Variants of a minibinder against a bacterial MoaD/ThiS family protein

The target was a bacterial MoaD/ThiS family protein with the sequence: MTIRIDVWLYGELAKYGGEQAKPGFANLYLELPEGATVADLLKKIQMPTEERGITFINGLLSAMPGVQPDLSHILQDGDRVAFFHLRSMWPFQYRHGASMIGELAQELSSREDKGIHHDYRHDSSG

The starting minibinder had the sequence: DIYGKLETLSDIRKFVRYVAKERGLKYSKKKIEKLTKSMYEYRKNLPEEIAGYKAPGYSDKQTNEHNLDMIIEAYKNDD

Structure prediction before any mutation:
Amino acid sequence: MTIRIDVWLYGELAKYGGEQAKPGFANLYLELPEGATVADLLKKIQMPTEERGITFINGLLSAMPGVQPDLSHILQDGDRVAFFHLRSMWPFQYRHGASMIGELAQELSSREDKGIHHDYRHDSSG
Amino acid sequence: DIYGKLETLSDIRKFVRYVAKERGLKYSKKKIEKLTKSMYEYRKNLPEEIAGYKAPGYSDKQTNEHNLDMIIEAYKNDD
Repeated sequence: MTIRIDVWLYGELAKYGGEQAKPGFANLYLELPEGATVADLLKKIQMPTEERGITFINGLLSAMPGVQPDLSHILQDGDRVAFFHLRSMWPFQYRHGASMIGELAQELSSREDKGIHHDYRHDSSG
Repeated sequence: DIYGKLETLSDIRKFVRYVAKERGLKYSKKKIEKLTKSMYEYRKNLPEEIAGYKAPGYSDKQTNEHNLDMIIEAYKNDD
């Protein structure tokens, strides 16, 4: 059995949308095997996970720069997955009010900064 | 200029409507206003917790589009 996933690629990630790429975004509707994960989705569109940052699944925050617990998250038929580039700004006020997938909430609850301020490399000071 | 500094609610509302149209999104009046207010508040308030994380090199256009797209995804289930 296959599942169908509604994929949105924003900003620089639009380049992974092939024929659907437009300036600033791409929208793909992809088929994957039942049981497929976010990692399988990234492989399907040949997008290195290192290039993505903020990610949503059905309006739930699933990943942030340096925090990608969603790689093993199993997708369901009809899921909407939205990928933003690693270097994108993100609206902080929505992070404090945004709902998260369970994997991300658990990961952030164990971190000193609670996921509010992340460096994806501590040697990459700007 | 809907791609430059968005200073008023009116400017931001025009920008929100423009992006929604560009993305093929049909939003209720309530959704447009919610996104407009959210974008307005983000522009006026930079939380201390994220002051050290920045997306260097983004133009005003890229920044405004990115922030709105992210806000849109965060409110996908609301309206």

All structures and changes in binding described here were predicted by computation, and none was observed in an experiment.

The first variant combined D69R and Y75V in the binder's fourth helix. Asp69 had rested against target Tyr10 and Phe84, while Tyr75 had no consistent contact with the target. Predicted binding was far weaker than for the starting design, which remained the parent sequence. The variant could not be placed reliably on the target. A long, positive arginine may have fitted poorly where a short acid had been, although the two changes were not separated.

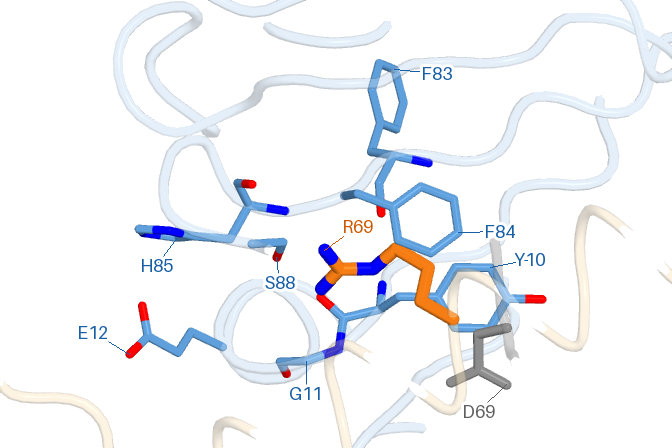
D69R overlaid on the earlier pose, with the old side chain gray, the new one orange, and target residues including Tyr10 and Phe84 blue. These views use one predicted model apiece and draw its polar contacts as dashes; the description keeps to bonds found in a majority of the models.

L46H replaced a binder loop leucine that made no lasting contact with the target. The variant scored above the parent sequence and took its place. His46 made no lasting contact either, but the binder shifted on the target, and its His66 lost contact with target Met89. These contacts did not explain the gain.

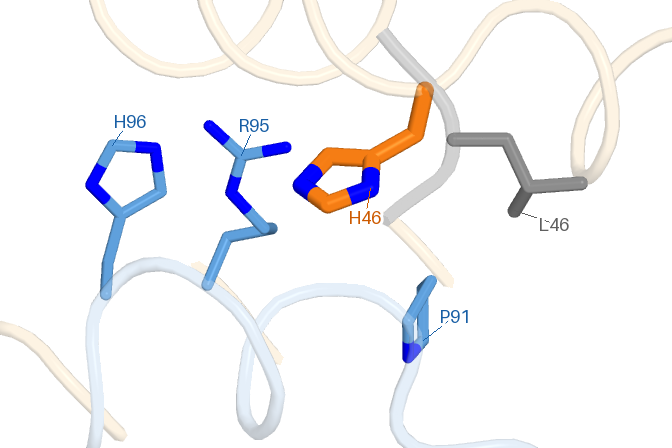
L46H with target Pro91, Arg95 and His96, the old binder overlaid on the new pose.

E73F altered a fourth-helix glutamate that formed a hydrogen bond with target Tyr10 and a salt bridge with target Arg80, while lying against Tyr10, Phe56, Ala82 and Phe84 on the target's strands. The modelled interaction got weaker, and the change was dropped. Phe73 touched target Trp8, Tyr10, Phe56, Arg80 and Ala82, but both polar bonds were gone, and binder Lys76 lost contact with Arg80. Aromatic packing apparently could not replace the bonds made by the carboxylate.

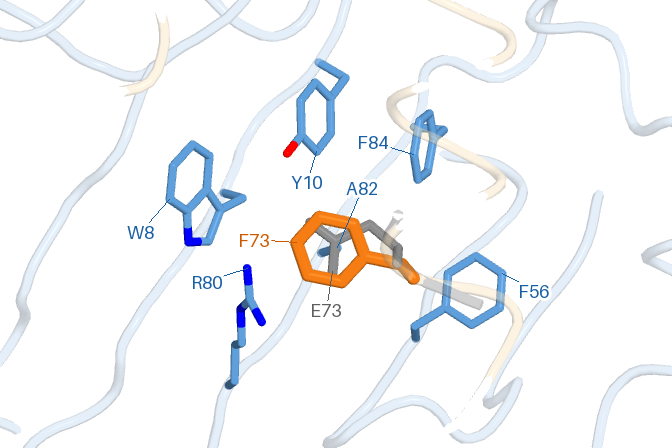
E73F among target Trp8, Tyr10, Phe56, Arg80, Ala82 and Phe84.

In the binder's third helix, Y53V shortened a side chain that leaned on target Met89. The change was predicted to be tolerated, with no clear gain, so Tyr53 was retained. Val53 still reached Met89, suggesting that a small nonpolar side chain could supply this contact about as well as an aromatic ring.

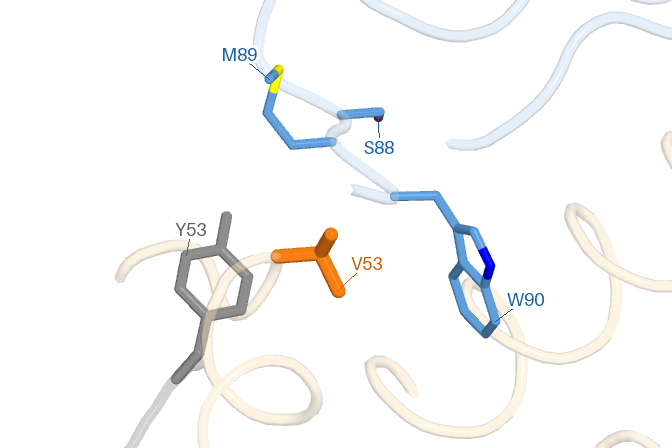
Y53V with target Ser88, Met89 and Trp90, the old binder overlaid on the new pose.

E22I and E73K were made together. Glu22, in the binder's first helix, had only grazed target Phe25, whereas Glu73 was bonded to target Tyr10 and Arg80. This variant was a much poorer predicted binder and was not kept. No dependable bound structure emerged. Placing a positive lysine beside Arg80 plausibly turned attraction into repulsion, though E22I may also have contributed.

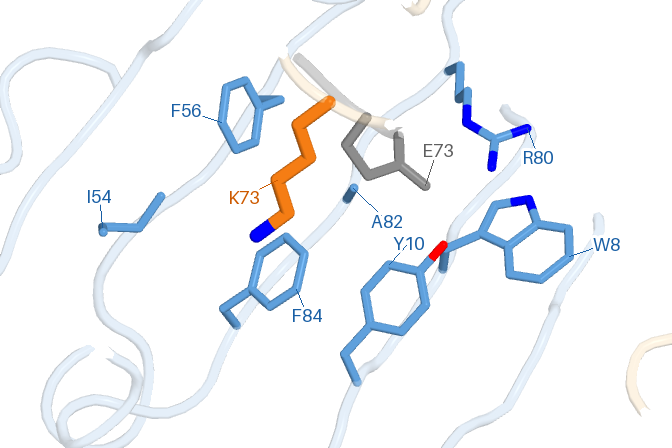
E73K overlaid on the earlier pose, near target Tyr10, Phe56, Arg80 and Phe84.

R23V removed a first-helix arginine that lay against target Trp8 and Phe25. It scored far below the parent sequence, and the binder's position on the target became uncertain. Arginine can lay its long chain and flat, charged tip along aromatic rings, and valine was probably too short to do likewise.

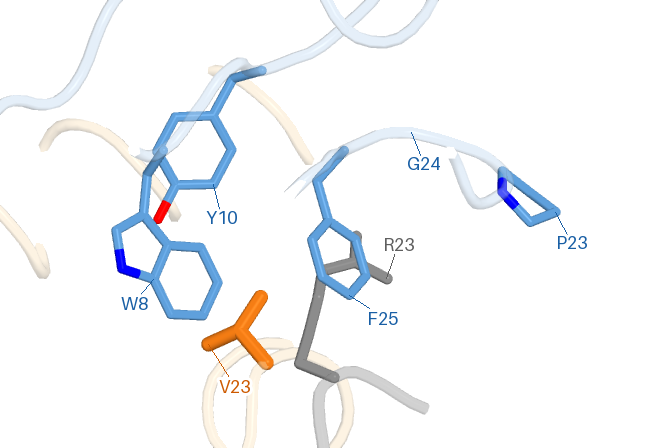
R23V beside target Trp8, Tyr10 and Phe25.

R23V was then paired with K76L. Binder Arg23 had contacted target Trp8 and Phe25, and Lys76 in the fourth helix had touched target Arg80, bringing two positive charges close together. The pair was predicted to be highly damaging and was discarded. Again there was no reliable model of the complex. Any benefit from removing the charge at position 76 evidently did not offset the loss of Arg23.

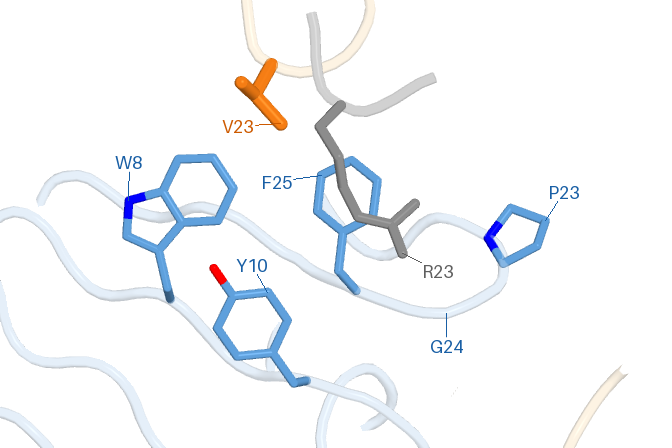
R23V from the paired variant, with target Trp8, Tyr10 and Phe25.

D69Y and E73Q replaced two acids a turn apart on the binder's fourth helix. Both had touched target Tyr10 and Phe84, and Glu73 had also paired with target Arg80. Predicted binding was much weaker, and the parent sequence stood. The variant had no well-defined binding position. Glutamine cannot form a salt bridge, and tyrosine is far bulkier than aspartate, so either change could have been responsible.

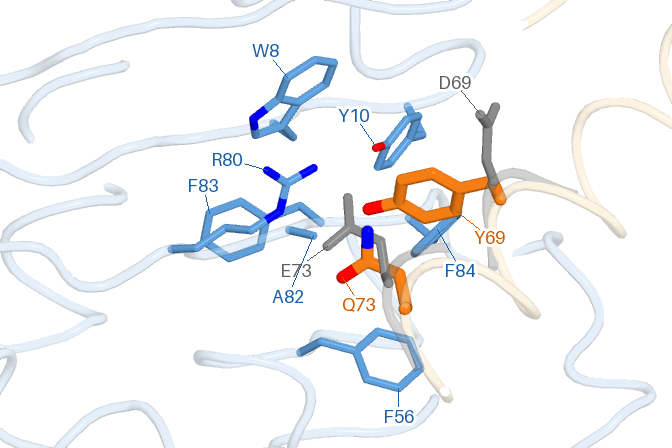
E73Q and D69Y overlaid on the earlier pose, with target Tyr10, Phe56, Arg80 and Phe84.

Another variant joined Y53M, at the binder's contact with target Met89, to E73K, at its bonds with target Tyr10 and Arg80. It scored far below the parent sequence and could not be positioned with confidence. Since position 53 had tolerated valine and every variant lacking Glu73 had fared poorly, the charge reversal was the likelier cause.

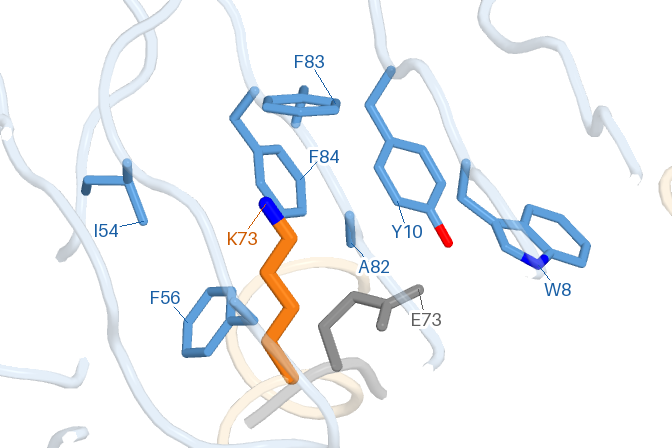
E73K overlaid on the earlier pose, among target Tyr10, Phe56, Ala82 and Phe84.

D69L and Y75W exchanged the binder aspartate next to target Tyr10 and Phe84 and a tyrosine with no regular target partner. The modelled interaction got much weaker, and neither change was kept. Leu69 still touched both rings, and Trp75 found no partner. The binder shifted, its His66 gaining a hydrogen bond to target Ser88 while its Arg23 lost target Trp8. That loss may have mattered, but it could not be assigned to either change.

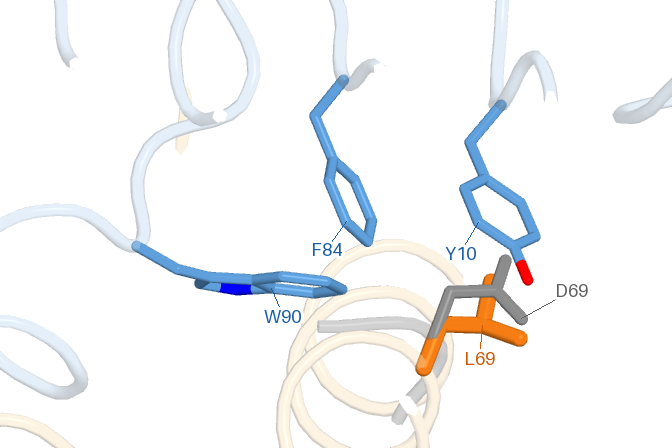
D69L with target Tyr10, Phe84 and Trp90.

D69M changed the same aspartate, beside target Tyr10 and Phe84, on its own. The variant was a far poorer predicted binder, so Asp69 stayed. Met69 kept the contact with Tyr10 but not with Phe84, and binder His66 again gained a hydrogen bond to target Ser88. Together with the paired variants, this suggested that the position suited a short, acidic side chain despite its aromatic neighbours, although the contacts did not account for so large an effect.

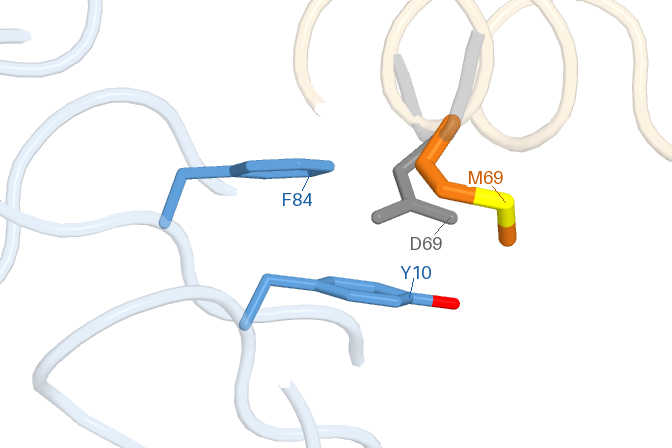
D69M beside target Tyr10 and Phe84.

Y58W was combined with N67Q. Tyr58, in a binder loop, had brushed target Gly11 and Glu12, and Asn67 in the fourth helix had no persistent contact. Predicted binding was essentially unchanged, and the parent sequence was retained. Trp58 only skimmed Gly11, while the longer Gln67 reached target Trp90. Either both changes mattered little or their effects cancelled.

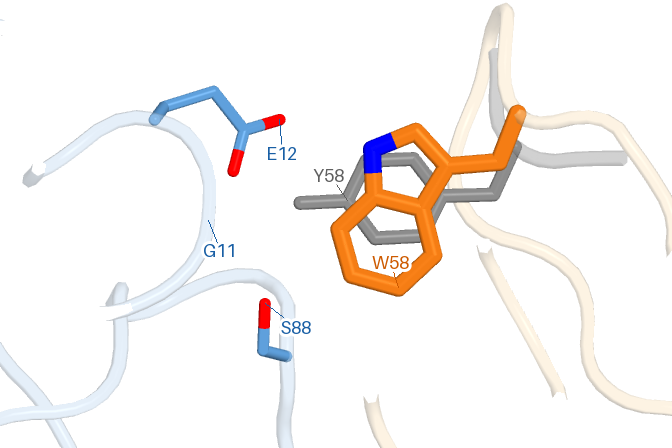
Y58W near target Gly11, Glu12 and Ser88.

R23K exchanged one positive side chain for another where the binder met target Trp8 and Phe25. The change was predicted to be damaging and was not carried forward. Lys23 touched both rings as well as target Tyr10, and the penalty was smaller than with valine. Length and charge therefore seemed to supply part of what was needed, with the flat guanidinium group of arginine probably suiting the aromatic surface better.

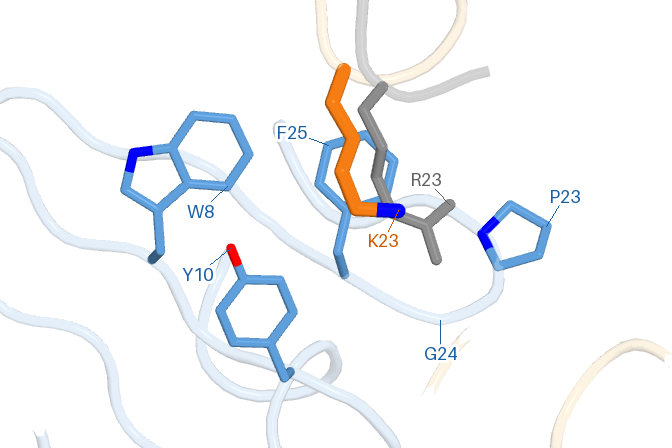
R23K with target Trp8, Tyr10 and Phe25.

P56E replaced a binder loop proline that made only glancing contact with target Arg87. The variant scored far below the parent sequence. It yielded no trustworthy bound arrangement, even though an acid might have paired with Arg87. So slight a contact did not explain the result, and the rigid proline may instead have held the loop in shape.

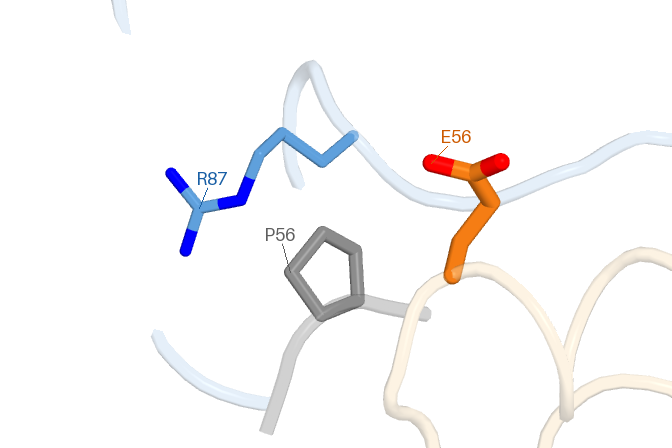
P56E overlaid on the earlier pose, beside target Arg87.

R23I and N67V put branched, nonpolar residues in place of the binder arginine on target Trp8 and Phe25 and an asparagine with no stable contact. Predicted binding was far weaker, and both changes were dropped. The placement of the binder was again unresolved. The result matched the other replacements of Arg23, although valine, which is poorly suited to helices, may have added a cost at position 67.

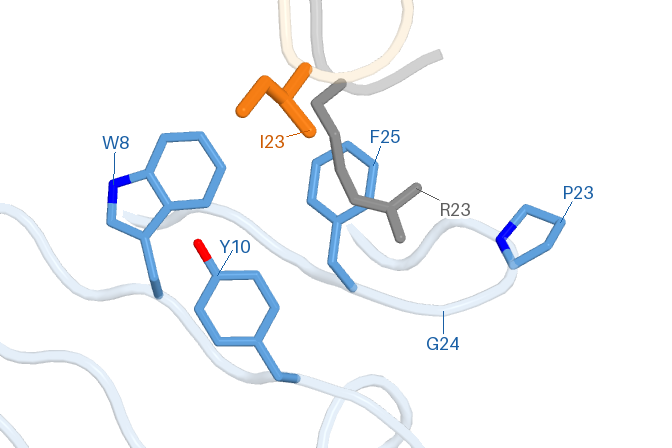
R23I near target Trp8, Tyr10 and Phe25.

K76N put a shorter, neutral residue in place of the binder lysine that lay against target Arg80. The variant was a better predicted binder and became the parent sequence, now carrying L46H and K76N. Asn76 made only light contact with Arg80, and binder Tyr42 lost its contact with target Pro91. Relief of the repulsion between neighbouring positive charges was a plausible reason for the gain.

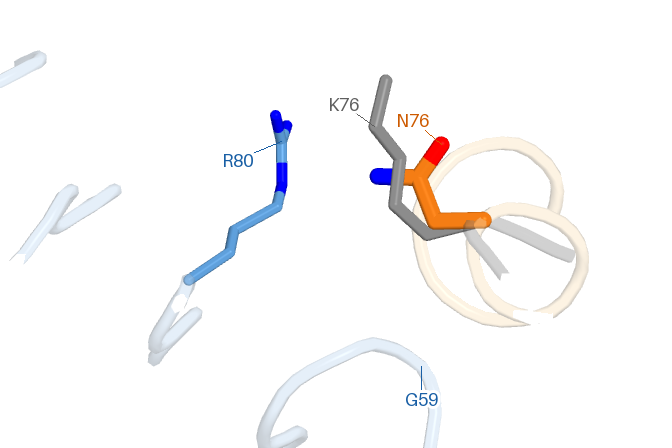
K76N with target Gly59 and Arg80.

A55R and N76R introduced two arginines into the binder. Ala55, in a loop, had no sustained target contact, and Asn76 had just reached target Arg80. The modelled interaction got stronger, and both changes entered the parent sequence. Arg55 formed a salt bridge with target Glu12 and a hydrogen bond to the backbone of target Arg87. Arg76 lay against target Gly59 and Arg80, restoring the close pair of like charges. Elsewhere, binder Met70 gained contact with target Pro91 and binder Asn77 bonded to the backbone of target Asn58, while binder Leu25 and Glu49 lost target Trp8 and Pro91, respectively. The new bonds from Arg55 may have outweighed the renewed repulsion, but neither change was tested alone.

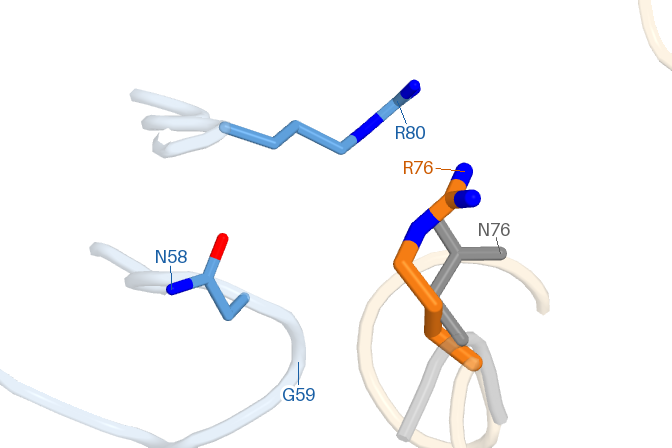
N76R beside target Asn58, Gly59 and Arg80.

A74F and R76K both fell in the binder's fourth helix, where Ala74 had touched target Phe56 and Arg76 had touched target Gly59 and Arg80. The pair was predicted to be advantageous and was kept. Phe74 reached target Tyr94 and Ala98, and Lys76 remained close to Arg80. Binder Arg55 added packing against target Glu12, while binder Tyr58 lost a hydrogen bond to that residue. Binder Asn77 traded its bond to target Asn58 for contact with Gly59. The phenyl ring probably covered nonpolar surface beyond the reach of alanine, though its share of the gain was not isolated.

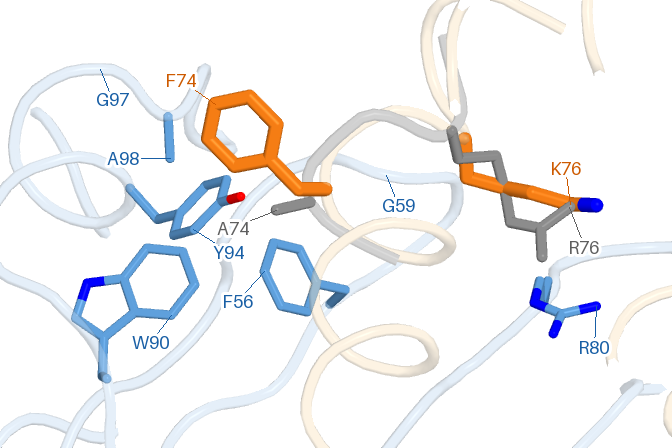
A74F and R76K with target Phe56, Gly59, Arg80, Tyr94 and Ala98.

This variant was the best of the series, scoring far above the starting design with a confidently modelled interface. It differed from the start by L46H, A55R and A74F, position 76 having returned to lysine. Its sequence was: DIYGKLETLSDIRKFVRYVAKERGLKYSKKKIEKLTKSMYEYRKNHPEEIAGYKRPGYSDKQTNEHNLDMIIEFYKNDD

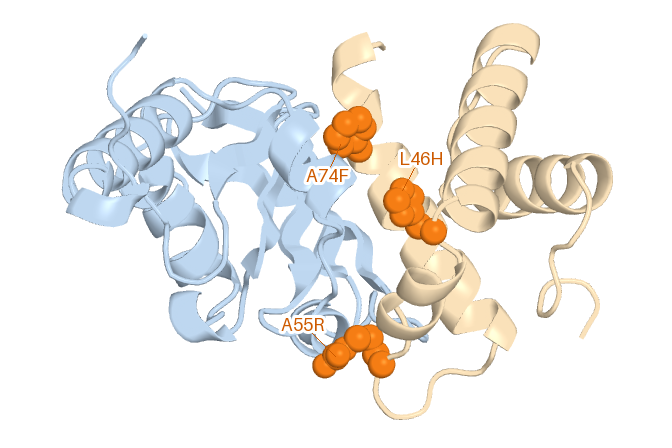
The whole final complex, with the target pale blue, the binder pale orange and the side chains that differ from the start as orange spheres.

Overall, the predictions favored a binder that met the aromatic residues of the target's strands with particular charged side chains. These were arginine at binder position 23 against target Trp8 and Phe25, aspartate at 69 beside target Tyr10, and glutamate at 73 bonded to target Tyr10 and Arg80. Binder Met70, which was never varied, supplied nonpolar packing against target Ile54, Phe56, Phe84 and Trp90. The best design extended this interface with arginine at 55, paired with target Glu12, and phenylalanine at 74, against target Tyr94 and Ala98, although each arrived alongside another change. In the binder's loops, histidine at 46 and proline at 56 were favored for reasons the contacts did not reveal.

Binder position 53 accepted a smaller nonpolar residue, and at 76 neutral asparagine scored above lysine in the only direct comparison, although the best design carried lysine. The predictions argued against replacing Arg23, even with lysine, against removing or reversing the charge of Glu73, against larger side chains in place of Asp69, and against exchanging Pro56 for an acid.